Recognition of a Methylophaga thioesterase domain protein by a minibinder

The target was a putative thioesterase domain-containing protein from an unclassified Methylophaga.

Target sequence: MNLEHELAYIQQHIPITANLGVEIKSFDGNEIIITAPLEENKNLHGTAFGGSQAAIGILTGWALIYLKLKQLGIANDLVIQKSEYDFKKPVTADFTYTCAFPSTEILEAFIQTLKEKGKSRISITAEVESEKGICGVHQGLYVVFLKEK

Starting binder sequence: SAEEERLAAMKKIVAHYRRMIMAFAGNMEDDDGPDAVADRQRIKRAVELMYQFGETGDRGYIEQVRQIAAGVKNPALQRLFQEMFDALDAAQ

A model of the two together, with the target as the first chain:
């Protein structure tokens, strides 16, 4: 899987994601790591803008599910139903999101329900880290609809 | 040093499983059974201790996480905690 190509495709079809300046550092089928620059995401105080932090949180969980389902060859529509962001510390440098599926059992049940009922939900957590450690936590409830081939 | 390297490895293991365990709790919110309610509370307590371990390196926090995990009722959650403890033991 070519992560730079995947990111370019995402940015082409979801144009606002290009303005966030993110890069997909890694995806291994269970975990995704996305990096974000402070410079493009500054607030009036020179720290990271809360809107950017939340938006990249949504994107990270979205991308984890998107790339996984693509890897499995499952045609789908993917949206977020609920998003919550807990701001723990100001972000004062470039920052990194790390996000993984909760367990094999939950992931397998999510996939099985999607295939059997055409719709499934999964909750995904991303942690945000910068030079001062963990700066925030995003929780997203995502909904996926099976697409006809 | 060797001790510093072991501690750094343990912190990475705990961070990895902390993220998975937090996500697990989000997928239990529709289960109002007493075991699921109690397990979500166990996760909250355990996650706080895992953050404290990451900040301080004090292995006493991991000992407290083991005590909480011993009470976990959900089999998949039990397995997730056990995987973390096995990885931590191997890093010692």
């Amino acid at each position: 899987m070519n992560l730079e190509h995947e990111l370019a495709y995402i940015q082409q079809h979801i144009p606002i994601t290009a303005n966030l300046g993110v890069e997909i550092k890694s995806f291994d089928g269970n975990e995704i790591i996305i990096t974000a620059p402070l410079e493009e995401n500054k607030n009036l105080h020179g720290t990271a803008f809360g809107g950017s932090q939340a938006a990249i949180g949504i994107l990270t969980g979205w991308a984890l599910i998107y790339l996984k389902l693509k890897q499995l060859g499952i045609a789908n529509d993917l949206v977020i139903q609920k998003s919550e962001y807990d701001f723990k510390k100001p972000v004062t440098a470039d920052f990194t999101y790390t996000c993984a599926f909760p367990s094999t059992e939950i992931l397998e049940a999510f996939i099985q329900t999607l295939k059997e009922k055409g719709k499934s939900r999964i909750s995904i957590t991303a942690e945000v880290e910068s030079e001062k450690g963990i700066c925030g936590v995003h929780q997203g409830l995502y909904v996926v609809f099976l697409k006809e081939k | 040093s060797a001790e510093e390297e072991r501690l750094a490895a343990m912190k990475k293991i705990v961070a990895h499983y902390r993220r998975m365990i937090m996500a697990f709790a989000g997928n239990m919110e529709d289960d109002d059974g007493p075991d699921a309610v109690a397990d979500r509370q166990r996760i909250k307590r355990a996650v706080e201790l895992m953050y404290q371990f990451g900040e301080t390196g004090d292995r006493g926090y991991i000992e407290q996480v083991r005590q909480i995990a011993a009470g976990v009722k959900n089999p998949a959650l039990q397995r997730l905690f056990q995987e973390m403890f096995d990885a931590l033991d191997a890093a010692q």

All structures and binding outcomes described here were computed, and none was measured.

The first design, with the starting binder as the reference, carried M20W. Met20, in the binder's first helix, had rested against Pro102 in a target loop. The binder bearing M20W was predicted to stick to the target far worse than the reference. It could not be placed reliably on the target, perhaps because a broad, rigid indole did not fit where a flexible chain had.

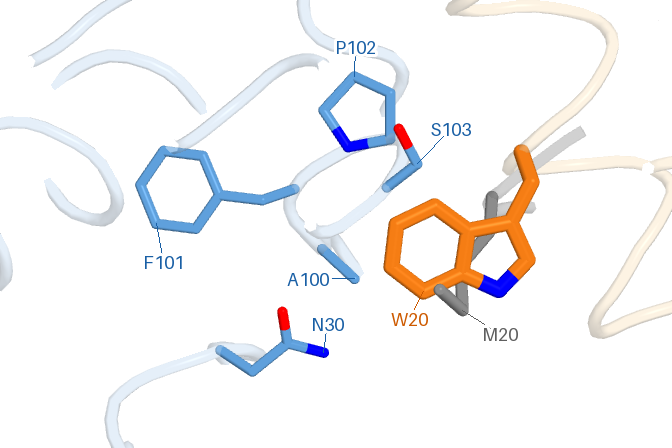
M20W near target Ala100, Phe101, Pro102 and Ser103, with the old side chain gray, the new one orange and target residues blue. Here and below, any dashes link polar atoms that lie close in one sampled model; the text follows the consensus of the predictions, so the two can differ.

Y51F removed the hydroxyl from Tyr51 in the binder's second helix, which had hydrogen-bonded to target Glu127 and lain against it and Ile134. The substitution shifted predicted binding sharply for the worse. Phe51 touched target Lys88, Ile134 and Val137 but no longer Glu127, suggesting that nonpolar contact could not replace the hydrogen bond.

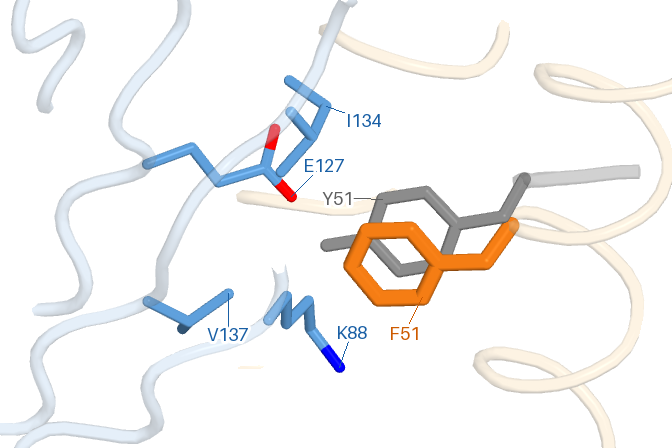
Y51F with target Lys88, Glu127, Ile134 and Val137.

Q92N shortened the binder's last residue, which had no lasting contact with the target. Essentially no effect on affinity was expected. Asn92 likewise stayed clear of the interface, and the reference was retained.

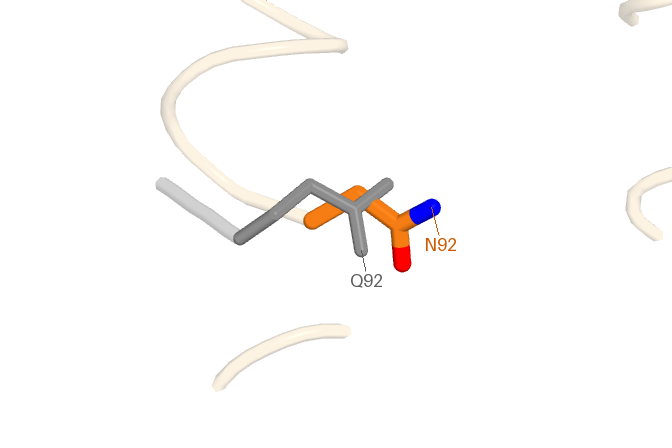
Q92N, with no target residue near enough to be drawn.

A23G removed the methyl group of Ala23, a first-helix residue that had touched target Pro102 and made a backbone hydrogen bond to Thr125. With A23G in place, the binder was predicted to outbind the reference, which it replaced. Gly23 kept the hydrogen bond and gave up the proline contact. Although glycine usually destabilizes a helix, here it may have let the backbone settle more comfortably against the target strand.

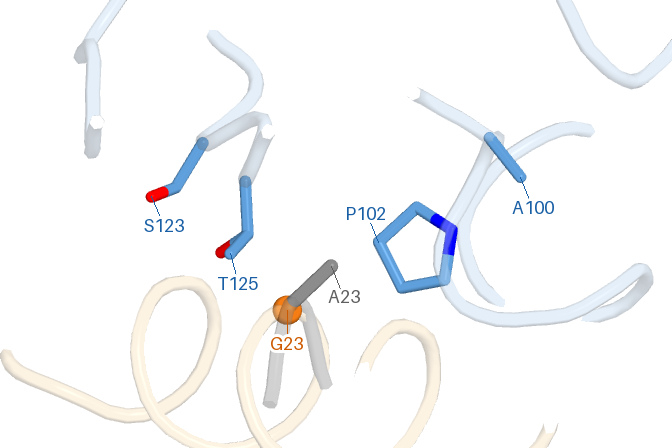
A23G with target Ala100, Pro102, Ser123 and Thr125.

R19K altered Arg19 in the first helix, which had formed salt bridges with target Glu31 and Glu127 and lain along Thr98 and Glu127. Under this variant, the modelled interaction was strongly disfavored. No dependable bound arrangement emerged, so positive charge alone was apparently insufficient at this position.

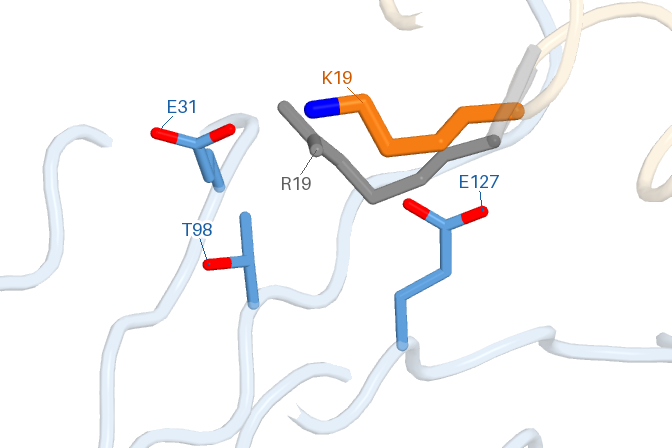
R19K with target Glu31, Thr98 and Glu127.

R19H put an imidazole in place of the same glutamate-bridging arginine. This binder was predicted to hold the target far less well than the reference. His19 touched target Thr98, Cys99, Ala100 and Glu127 without forming salt bridges, and its short, stiff side chain may have been a poor match for the strand surface.

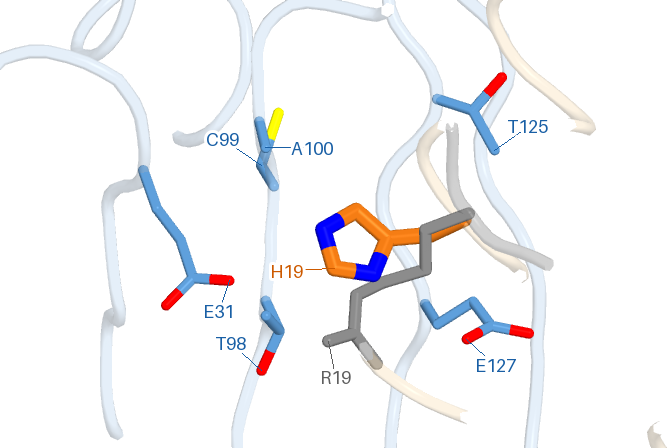
R19H with target Glu31, Thr98, Cys99, Ala100, Thr125 and Glu127.

N27A trimmed Asn27 in the first helix, which had nestled against target Ile106 and Ser123 and hydrogen-bonded to the Ser123 backbone. Predicted binding moved a long way in the unfavorable direction. Ala27 only grazed Ser123, and binder Met22 lost touch with Glu127. A new salt bridge from binder Glu29 to target Lys82 evidently did not make up for the missing amide.

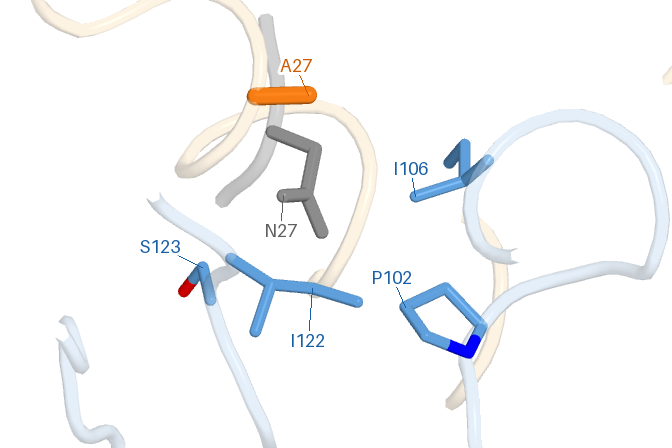
N27A with target Pro102, Ile106, Ile122 and Ser123.

G23M introduced a long side chain at binder Gly23, which had met target Thr125 through a backbone hydrogen bond. The expected effect on affinity was severely detrimental. The complex could not be modelled with confidence. Together with the preference for glycine over alanine, this suggested very little room between helix and target here.

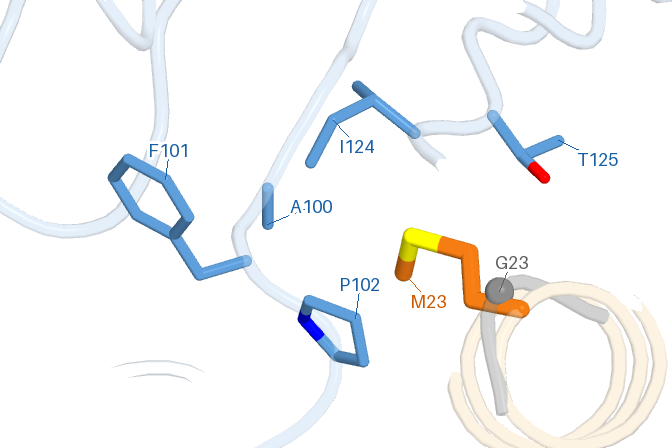
G23M with target Ala100, Phe101, Pro102, Ile124 and Thr125.

N27R exchanged binder Asn27, the partner of target Ile106 and the Ser123 backbone, for a longer, charged residue. With N27R in place, the binder was predicted to fall far short of the reference. Arg27 retained only Ile106, and the binder moved on the target. Its Arg19 left Glu31 and Thr98 for Ala100 and Pro102, while Met22 gained a backbone hydrogen bond to Gln139. Arginine was probably too long to reproduce the asparagine's close fit.

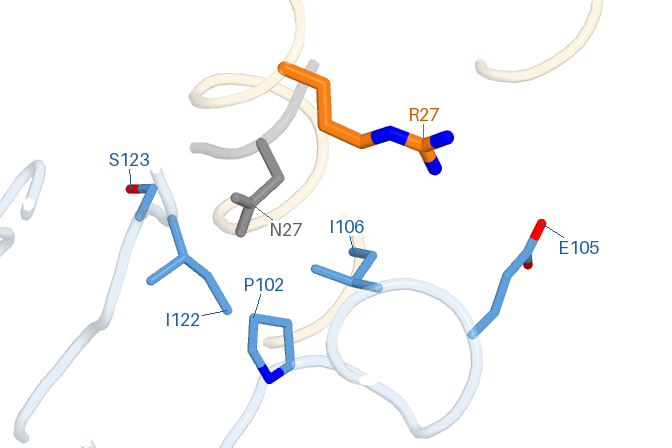
N27R with target Pro102, Glu105, Ile106, Ile122 and Ser123.

R19M placed an uncharged chain where binder Arg19 had paired with target Glu31 and Glu127. Under this variant, the modelled interaction was about unchanged, and the reference kept its arginine. Met19 lay across target Thr98, Cys99, Ala100, Thr125 and Glu127, and binder His16 gained a hydrogen bond to Glu31. These contacts may have offset the lost salt bridges, a compensation that lysine and histidine apparently could not achieve.

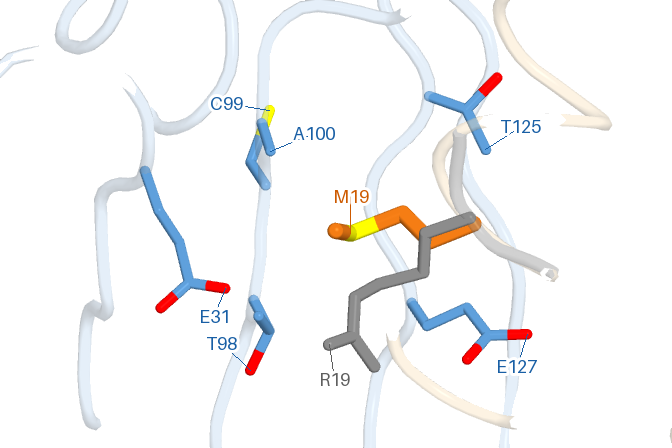
R19M with target Glu31, Thr98, Cys99, Ala100, Thr125 and Glu127.

R79L replaced Arg79 in the binder's fourth helix, which had formed a salt bridge with Glu105 on a target helix. The binder bearing R79L was predicted to bind less well than the reference. Leu79, shorter and uncharged, found no regular partner on the target, so the loss of the ion pair was the likely cause.

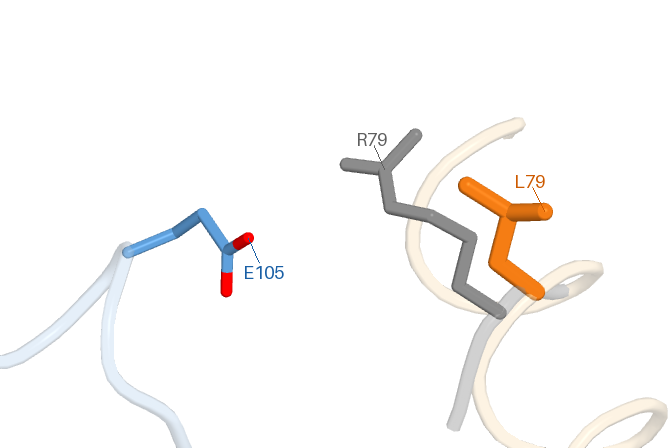
R79L with target Glu105.

A15Y enlarged Ala15, a first-helix residue that had only brushed target Glu127. Placed in the reference, it made predicted binding much weaker. Tyr15 reached target Ile134, but binder Tyr51 lost its hydrogen bond to Glu127 and a contact with Lys88. The new ring probably crowded Tyr51, removing the same bond that Y51F had.

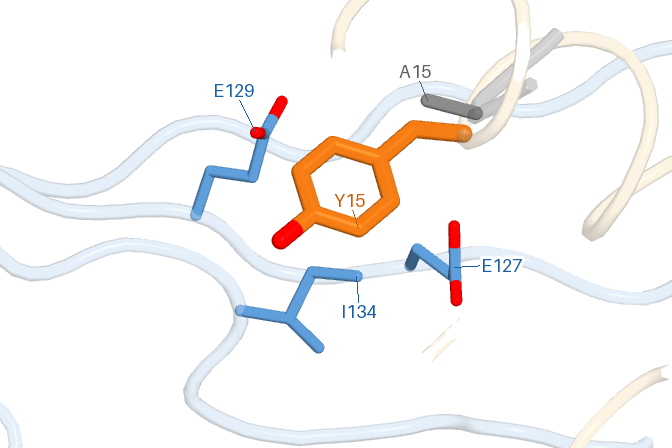
A15Y with target Glu127, Glu129 and Ile134.

G26K added a basic side chain at Gly26 in the first helix, which had made only glancing contact with target Ser123 and Gln139. The expected effect on affinity was beneficial, and this design, which retained A23G, became the reference. Lys26 formed a salt bridge with target Glu84 and leaned against Gln139. Binder His16 gained a hydrogen bond to Glu31, while Tyr51 lost contact with Lys88. The lysine seemed to fill unused space beside an acidic part of the sheet.

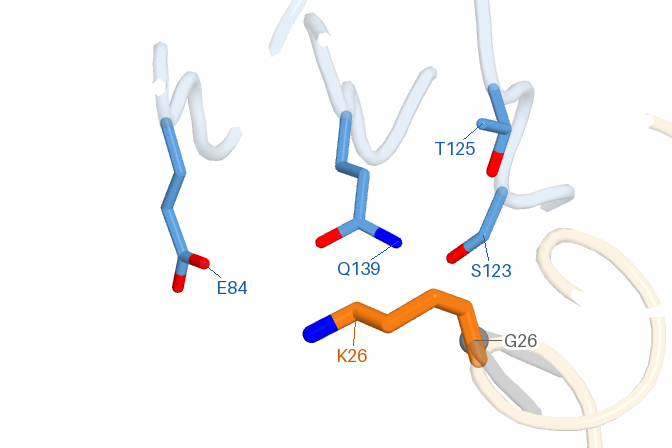
G26K with target Glu84, Ser123, Thr125 and Gln139.

N27I substituted a branched hydrocarbon for binder Asn27, which had contacted target Ile106 and hydrogen-bonded to the Ser123 backbone. With N27I in place, the binder was predicted to underperform the reference by a wide margin. Its position on the target was left uncertain. Isoleucine's side chain cannot form hydrogen bonds, and the results with all three replacements pointed to a need for a compact polar group.

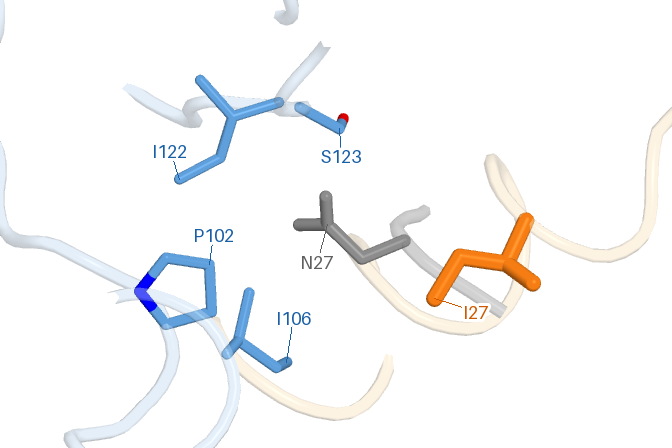
N27I with target Pro102, Ile106, Ile122 and Ser123.

K26E reversed the charge of binder Lys26, which had paired with target Glu84 and touched Gln139. Under this variant, the computed interaction was heavily disfavored. No trustworthy complex was obtained, plausibly because the new carboxylate was repelled by Glu84.

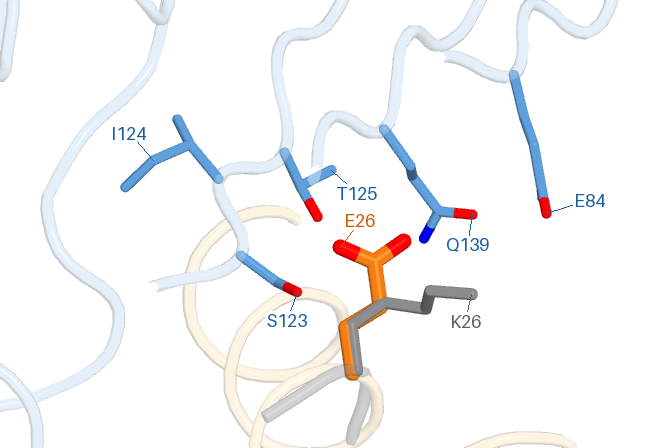
K26E, laid onto the earlier design's pose, with target Glu84, Ser123, Ile124, Thr125 and Gln139.

M20R returned to binder Met20 and its contact with target Pro102. The binder bearing M20R was predicted to stick better than the reference, and the substitution was kept. Arg20 lay against both Ala100 and Pro102 and hydrogen-bonded to the Pro102 backbone. Unlike tryptophan, it offered a slender, flexible stem that could presumably follow the surface and bring a polar tip to the loop.

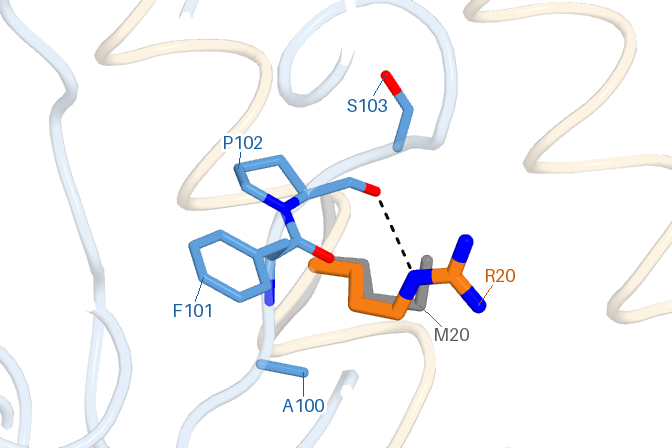
M20R with target Ala100, Phe101, Pro102 and Ser103.

This design, combining A23G, G26K and M20R, was the best overall. It was predicted to bind far better than the starting binder, with a confidently modelled interface. In that model Lys26 still touched Gln139, but its salt bridge to Glu84 was not evident, so that pairing remained tentative.

Final binder sequence: SAEEERLAAMKKIVAHYRRRIMGFAKNMEDDDGPDAVADRQRIKRAVELMYQFGETGDRGYIEQVRQIAAGVKNPALQRLFQEMFDALDAAQ

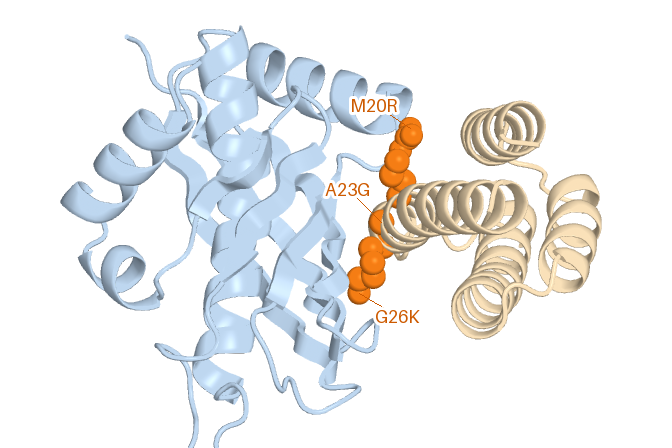
The final complex, with the target pale blue, the binder pale orange and side chains that differ from the start as orange spheres.

For this target, the predictions favored a helix laid closely across the sheet and the Pro102 loop, with basic and hydrogen-bonding groups facing the acidic residues. Target Glu127 was a focal point, engaged by binder Arg18, Arg19, Met22 and the hydroxyl of Tyr51. The preferred binder residues were arginine or methionine at 19, arginine at 20 for the Pro102 backbone, glycine at 23, lysine at 26 near Glu84 and Gln139, and asparagine at 27 for the Ser123 backbone. At the margin, Arg79 was favored opposite target Glu105. Binder Phe24 against Ile106 and Glu55 paired with Lys89 also belonged to the interface, although neither was varied.

The predictions argued against large rings at binder positions 15 and 20, bulk at 23, an acid at 26, lysine or histidine at 19, and any loss of the polar groups of Asn27, Tyr51 or Arg79.